# Binding a Flavobacterium DUF2691 protein, side chain by side chain

A tryptophan on a β-strand offers its broad indole ring to the binder, in a site that also holds many acidic residues and a patch of isoleucines and leucines. The target is a DUF2691 family protein from Flavobacterium, possibly one domain of it, and the binder is an 86-residue minibinder. All structures and binding effects described here are computed, and none is measured.

Target sequence: MIIKKIIIAGKSDETVLSITLKDILYCIDNPSSYKWNLLWIEGIGTYEDSILDFEAKINELNNGIQFEFDELIKLSDSMHQILELTLIADLKVEKLIRYETDTQMYKNCKYVIELIDSCFWEFTSSDINTIEIIKQKFDGVFDVENVNFLSL

Starting binder: RLELRFRLLRRLRRRSRPRSGRRRFRRRELMRQARLALAEDFEAFRAVVEQYAAEFGAPVDEDEVREEYRRNAAPAKEIYDALRAQ

The two are predicted to dock like this:
């Protein structure tokens, strides 16, 4: 099984990333068939009565919060700016846990979607067809070959 | 339109990634605390940034800390005060 990671940074002349969680999610074929767990979120938005309380709740829960796909779209639409995010998906709900290492998370989850510092997305999956769709749809998409790629 | 634009916090995060889940979680907690402290005052922000630097071996320059605060303090206060009033 081949697992690939890409960085989605957008256009080089943008100071704030314009590519949203919804934009990435819509590249996935039949995304409602998966189980989705949000493991971490920080941001500015109007999701729930208090986004700050929502963030704290998720961060304390053992396996985050499970979302239906439609709820993820509502989350994305409610956020003015996402600062950090970790979202995992698989067909099997028992795989949607907080792993001891990133390597375990990437090996066990069908999709791992991360937002880093409000700057770029990291998308990790064995779904090579979706990765190719993402590369064709957005600017500033790069394959990951080295742990130091963030310094570029 | 109000946005937060971090240079120092991005640089500190980019250096090296912690290898354990516990250390990654701690890093995220401190980064979140630093962002929230921008809405408090400079000393609160500086304290959290220095704690991050000590725990993760990421040296910081006083001028960098002041510039990050200057850039983000006013928009952070407006944004986070509004979020807390929800």
């Amino acid at each position: 099984m081949i697992i690939k990671k890409i960085i989605i940074a957008g256009k080089s002349d943008e100071t704030v990333l314009s590519i949203t969680l919804k934009d990435i999610l819509y590249c996935i074929d039949n995304p409602s068939s998966y189980k989705w767990n949000l493991l971490w979120i920080e941001g500015i938005g109007t999701y729930e009565d208090s986004i700050l309380d929502f963030e704290a709740k998720i961060n304390e829960l053992n396996n985050g919060i499970q979302f239906e796909f439609d709820e993820l779209i509502k989350l994305s639409d409610s956020m003015h700016q996402i600062l950090e995010l970790t979202l995992i998906a698989d067909l099997k709900v028992e795989k949607l846990i907080r792993y001891e290492t990133d390597t375990q998370m990437y090996k066990n989850c069908k999709y791992v979607i991360e937002l880093i510092d409000s700057c770029f997305w990291e998308f990790t999956s064995s779904d090579i067809n979706t990765i190719e769709i993402i590369k064709q749809k957005f600017d500033g998409v790069f394959d990951v070959e080295n742990v130091n790629f963030l310094s570029l | 339109r109000l946005e937060l634009r971090f240079r120092l916090l991005r640089r500190l995060r980019r250096r090296s990634r912690p290898r354990s889940g516990r250390r990654r979680f701690r890093r995220r907690e401190l980064m979140r605390q630093a962002r929230l402290a921008l809405a408090e005052d400079f000393e609160a922000f500086r304290a959290v940034v220095e704690q991050y630097a000590a725990e993760f071996g990421a040296p910081v320059d006083e001028d960098e800390v002041r510039e990050e605060y200057r850039r983000n303090a006013a928009p952070a206060k407006e944004i986070y005060d509004a979020l807390r009033a929800q």

Substitutions always refer to the binder. Each mutant is compared with the parent, the best design up to that point.

## The acidic surface and the aliphatic patch

The first mutant, R13I with M31L, is predicted to be neutral. Binder Arg13 forms salt bridges with target Glu84 and Asp117 and rests against Ile116. Isoleucine gives up the charge pairing but packs against Ile116 and Asp117, which may compensate. Binder position 31 only grazes the target with either side chain. The parent is kept.

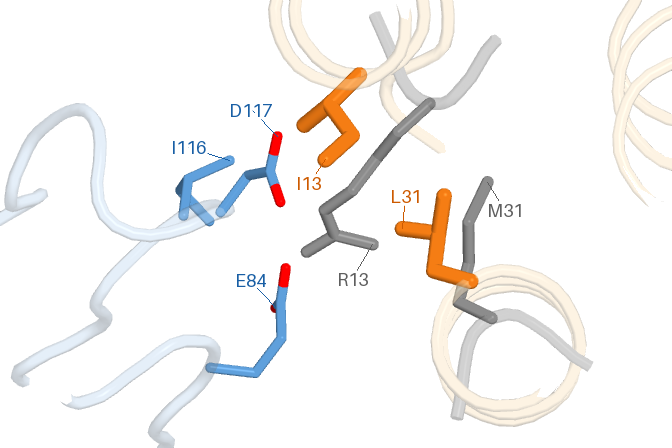
R13I and M31L near target Glu84, Ile116 and Asp117, with old side chains gray, new ones orange and target residues blue. Throughout, dashed lines are the polar contacts of just the one model drawn; the text follows the consensus of the predictions, so the two can differ.

The calculation disfavors the combination R14Q, R28H, L83Y and Q86N. In the parent, binder Arg14 brushes target Asp117, Arg28 lies on Trp40, Leu83 sits against Ile44, Ile51 and Leu52, and Gln86 hydrogen-bonds to the Gly45 backbone. The mutant has no reliable modelled pose, so no single cause can be identified.

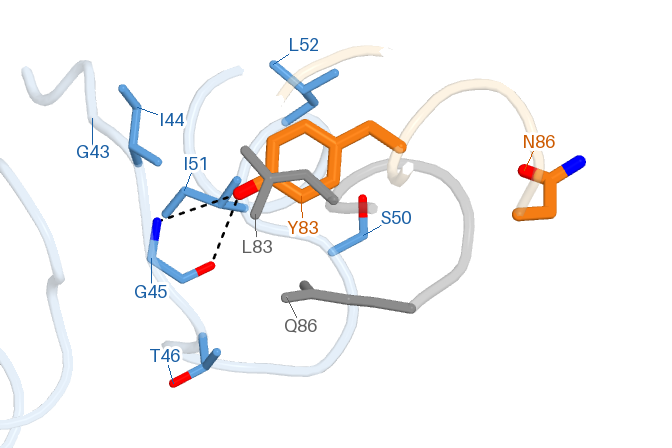
L83Y and Q86N beside target Ile44, Gly45, Ile51 and Leu52.

L83N alone is predicted to be deleterious. Again the binder cannot be placed with confidence. Asparagine is short and polar, and probably a poor substitute for leucine against the target's aliphatic patch.

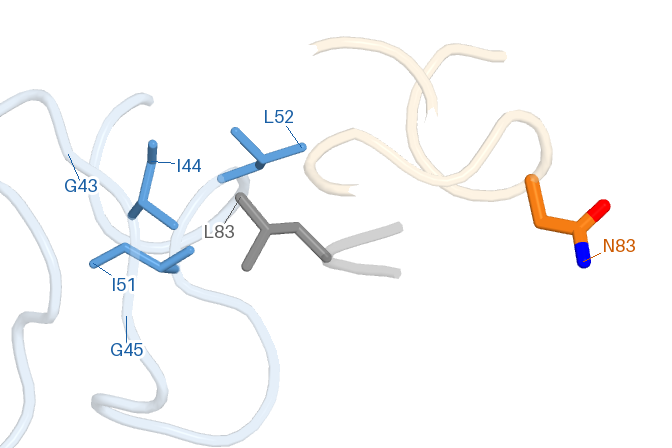
L83N, with the mutant laid onto the parent's pose, near target Ile44, Ile51 and Leu52.

## Trp40 and the region around Asp102

L2F with R28Q is predicted to bind better. Binder residue 2 hydrogen-bonds to target His80 through its backbone, whichever side chain it carries. Gln28 keeps arginine's packing on target Trp40 and adds a hydrogen bond to Thr86, while binder Arg24 gains a salt bridge to target Glu114. These new polar contacts may explain the gain, though neither substitution is tested alone. This mutant becomes the parent.

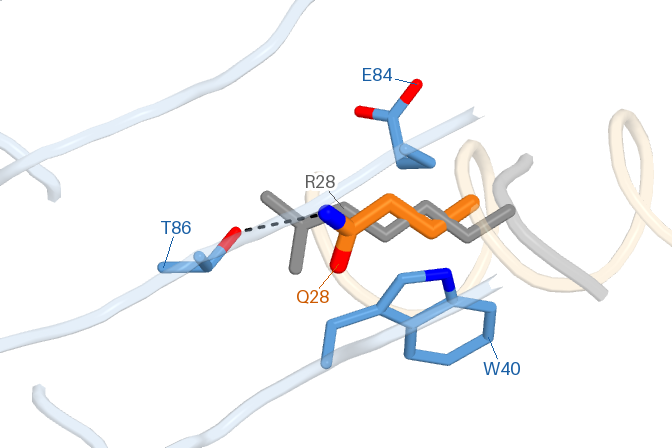
R28Q with target Trp40, Glu84 and Thr86.

The calculation favors R19E. Binder Arg19 only skims target Thr101 and Asp102, whereas Glu19 hydrogen-bonds to Asp102 through its backbone, and binder Arg24 picks up target Tyr106. Glutamate brings a like charge close to Asp102, so the benefit presumably comes from how the loop sits. R19E is carried forward.

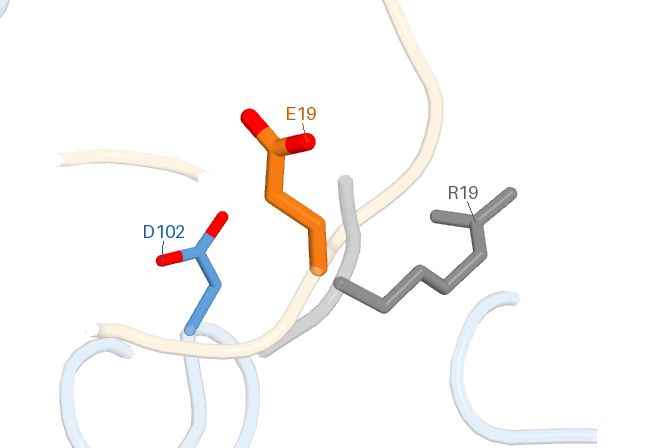
R19E next to target Asp102.

P18M is predicted to be strongly harmful. Neither residue makes much contact with the target, but binder Glu19 loses a backbone hydrogen bond to target Asp102, and Arg24 lets go of Tyr106. Proline restricts backbone rotation and may hold this loop in a useful shape.

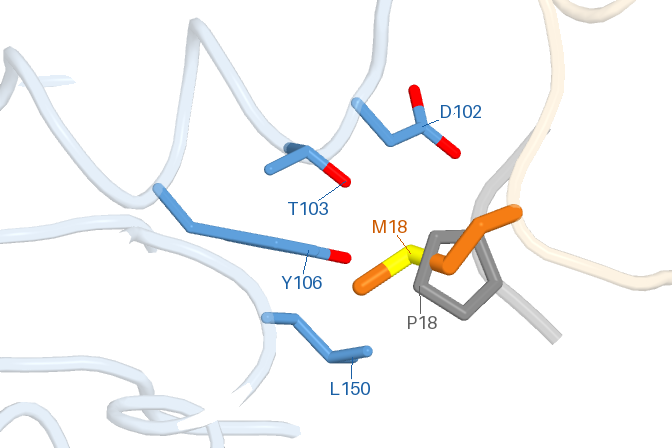
P18M near target Asp102, Thr103 and Tyr106.

For R5T with R24W, the prediction is much worse binding. Binder Arg5 hydrogen-bonds to target Thr15, while threonine finds no lasting partner. Trp24 packs on target Trp40 but gives up arginine's salt bridges to Asp102 and Glu114 and its hydrogen bond to Tyr106. Removing a cation from between carboxylates is plausibly costly, although position 5 may contribute.

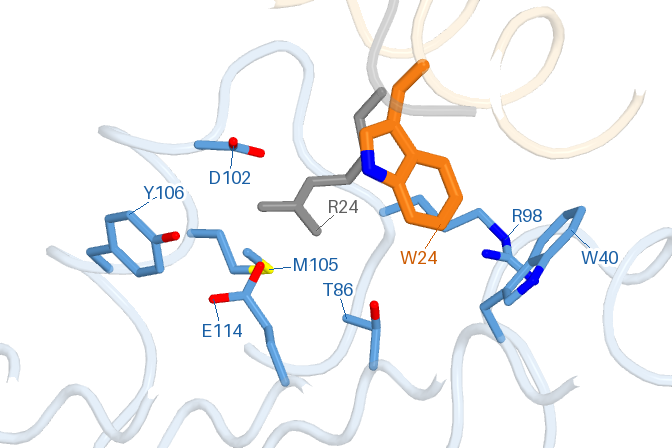
R24W among target Trp40, Asp102, Tyr106 and Glu114.

F25H is predicted to be harmless. Binder Phe25 packs against target Trp40 and Asn59. Histidine retains the Trp40 contact and hydrogen-bonds to the Asn59 backbone, suggesting that either flat ring can serve. The parent keeps phenylalanine.

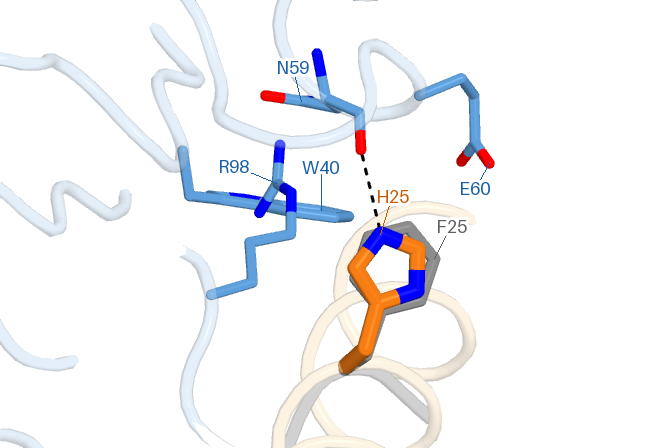
F25H beside target Trp40 and Asn59.

## The His80 strand, the aliphatic patch and the acidic surface

E3K is strongly disfavored by the calculation. Binder Glu3 touches target Val16, and lysine extends that packing to His80 and Gln81. Elsewhere, however, hydrogen bonds to target Asp117, Asp102 and Tyr106 disappear. The local contacts do not explain the result.

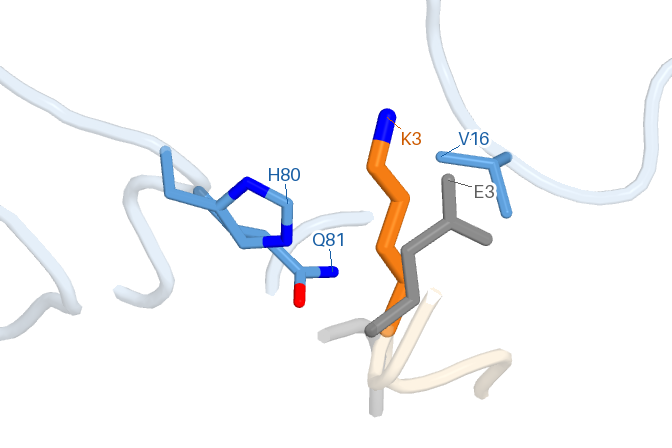
E3K with target Val16, His80 and Gln81.

The substitution L83Q is predicted to be neutral. Like leucine, glutamine packs against target Ile44, Ile51 and Leu52, and its amide also hydrogen-bonds to the Gly45 backbone. It is one methylene longer than asparagine, which may let it cover the patch while satisfying its polar tip. Leucine stays in the parent.

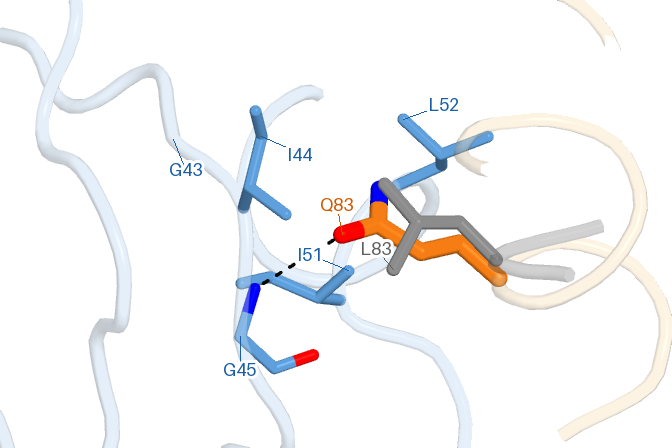
L83Q against target Ile44, Gly45, Ile51 and Leu52.

Together, E19Q and R35Y are predicted to be highly deleterious. The parent's Glu19 holds target Asp102 through its backbone, and its Arg35 forms salt bridges with target Glu42, Glu84 and Asp117. Tyrosine cannot balance that cluster of charge, a likely liability, but the mutant yields no dependable pose and the two effects cannot be separated.

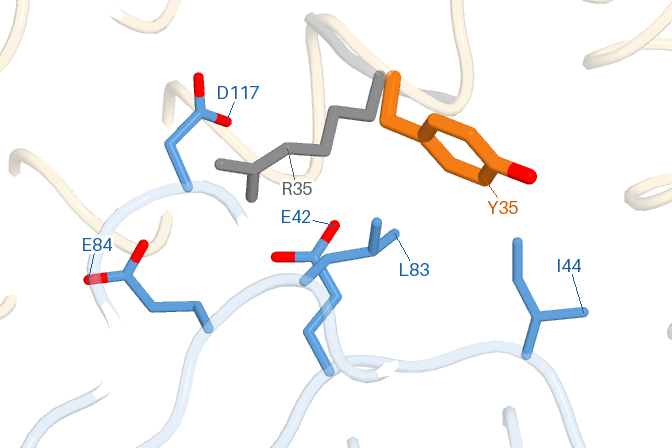
R35Y, with the mutant laid onto the parent's pose, near target Glu42, Glu84 and Asp117.

## Thr103 and the flanks of the site

S20D with I79V is predicted to bind much better. Binder Ser20 hardly reaches target Glu100 and Thr101. Asp20 takes over from Glu19 in backbone pairing with target Asp102, packs against Thr103, and hydrogen-bonds to both its side chain and backbone. A short carboxylate is well suited to accepting such bonds. Binder residue 79 rests on target Ile44 before and after, so the contacts point toward Asp20, without isolating it. Both substitutions enter the parent.

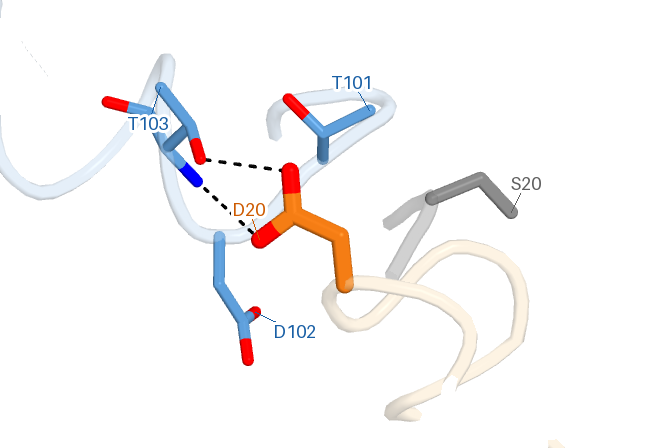
S20D, with the old binder laid onto the new pose, beside target Thr101, Asp102 and Thr103.

The calculation strongly disfavors Q28R with L83Q. Binder Arg28 keeps glutamine's contacts with target Trp40 and Thr86. Gln83 again reaches the Gly45 backbone but now loses target Leu52, and binder Phe6 leaves target Leu83. The earlier neutrality of L83Q casts some suspicion on Arg28, but the parent has changed since then.

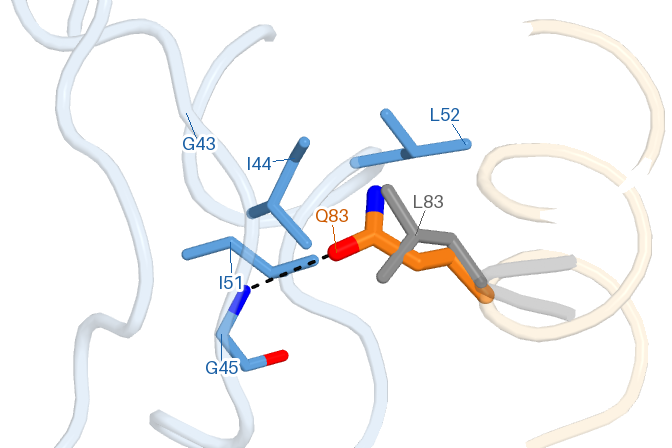
L83Q near target Ile44, Gly45, Ile51 and Leu52.

The set R1L, E3K, E29Q and D41G is predicted to be beneficial. Binder Arg1 has no stable contact in the parent, while Leu1 packs on target Ile44 and His80 and hydrogen-bonds to His80 through its backbone. Lys3 trades glutamate's hydrogen bond to target Gln81 for packing on His80. Gln29 stays on target Trp40 and adds a hydrogen bond to Glu60, a better partner for an amide than for another carboxylate. Binder residue 41 has no steady contact either way.

All four are retained, with the credit unresolved. E3K was strongly disfavored alone in an earlier parent, so either its effect depends on context or its companions outweigh it.

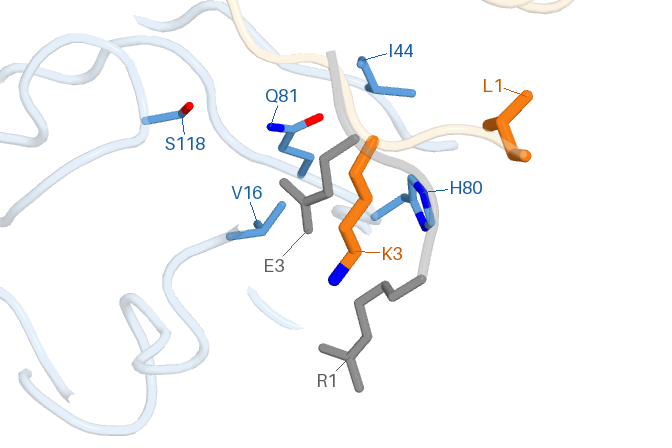
E3K and R1L with target Val16, Ile44, His80 and Gln81.

## The central face and the adjoining loops

R24K, Q29N, R35K and L83I in combination are predicted to be very harmful. In the parent, these binder positions engage target Asp102 and Glu114, Trp40 and Glu60, the Glu42 cluster, and the aliphatic patch, respectively. No trustworthy pose emerges for the mutant. Each change looks conservative, but lysine lacks arginine's broad hydrogen-bonding group, asparagine shortens the reach, and isoleucine moves the branch point. Any of these could matter.

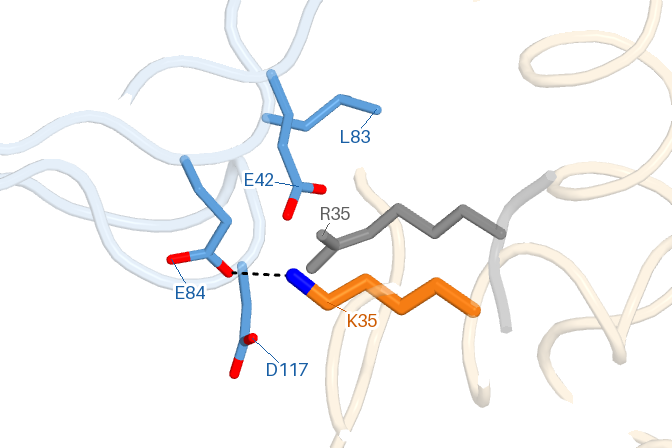
R35K facing target Glu42, Leu83, Glu84 and Asp117.

With D20Y, the binder is predicted to bind far worse. Aspartate's bonds to target Asp102 and Thr103 vanish, and tyrosine makes no steady contact in return. This single substitution supports the inference that Asp20 anchors the loop, despite its like charge near Asp102.

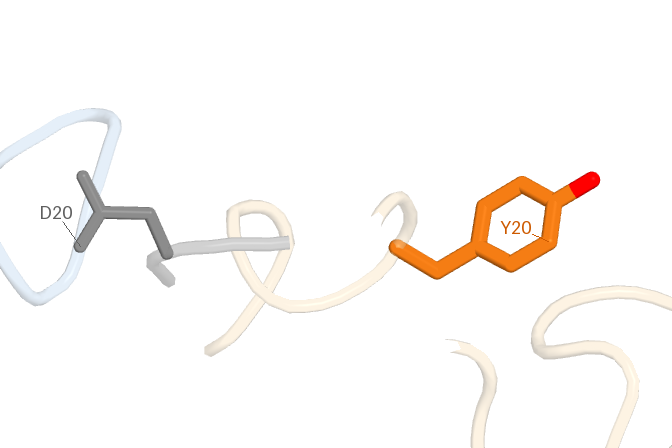
D20Y, with the old binder laid onto the new pose and no target residue close enough to draw.

G21Y with R32K is predicted to be markedly deleterious. Binder Tyr21 gains packing on target Arg98 and Glu100 and a backbone bond to Glu100, where glycine made only glancing contact, but neighboring Asp20 loses its backbone pairing with Asp102. Lys32 retains arginine's salt bridge to target Glu55 and packing on Glu42, yet leaves Trp40. A displaced loop, a less covered indole, or both may be responsible.

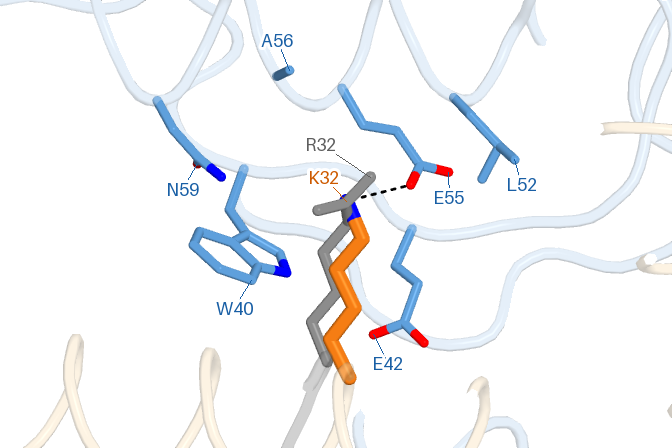
R32K among target Trp40, Glu42 and Glu55.

R5V with Q28R is heavily disfavored by the calculation. Binder Val5 only brushes target Thr15, on which arginine packed. Arg28 keeps target Trp40 and Thr86 and adds a salt bridge to Glu84, but binder Arg24 loses Thr86 and Arg10 loses Leu152. Arginine at 28 may disturb its neighbors, which would fit every comparison with glutamine, though each involves a second substitution.

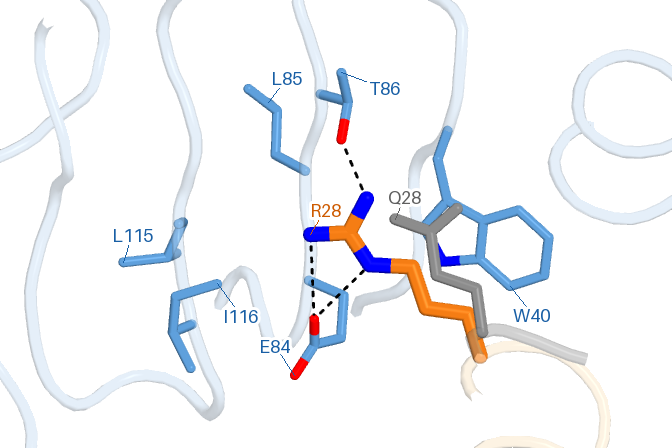
Q28R with target Trp40, Glu84 and Thr86.

## What the target asks of a binder

The best design carries R1L, L2F, E3K, R19E, S20D, R28Q, E29Q, D41G and I79V. It is predicted to bind far better than the starting binder, with a confidently modelled interface.

Final binder: LFKLRFRLLRRLRRRSRPEDGRRRFRRQQLMRQARLALAEGFEAFRAVVEQYAAEFGAPVDEDEVREEYRRNAAPAKEVYDALRAQ

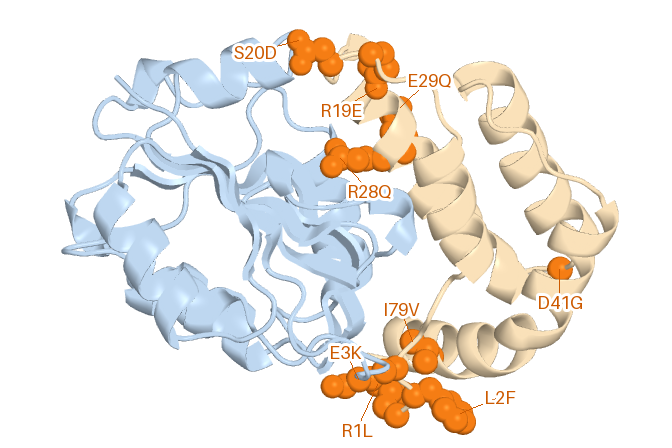
The final complex, with the target pale blue, the binder pale orange and side chains that differ from the start as orange spheres.

The predictions favor covering target Trp40 with a ring at binder position 25, either phenylalanine or histidine, alongside Gln28, Gln29 and Arg32. They favor arginines at 24 and 35 facing the target's carboxylates, although replacements there were tried only in combination. The charge at binder position 13 appears more dispensable.

In the binder's loop, the predictions favor Pro18, Glu19 and Asp20, with the aspartate bonded to target Asp102 and Thr103. Negative charge can therefore suit even this acidic surface when it comes with good hydrogen bonds. At the N-terminus, the favored design bonds its backbone to target His80 and Gln81, with Leu1 and Leu4 on Ile44. Binder position 83 needs enough side chain to cover target Ile44, Ile51 and Leu52: leucine serves, and glutamine is tolerated in one parent.

The calculation argues most directly against asparagine at binder position 83, methionine at 18 and tyrosine at 20. It also counsels caution with arginine at 28, with shortening Arg5, and with exchanging interface arginines for lysines.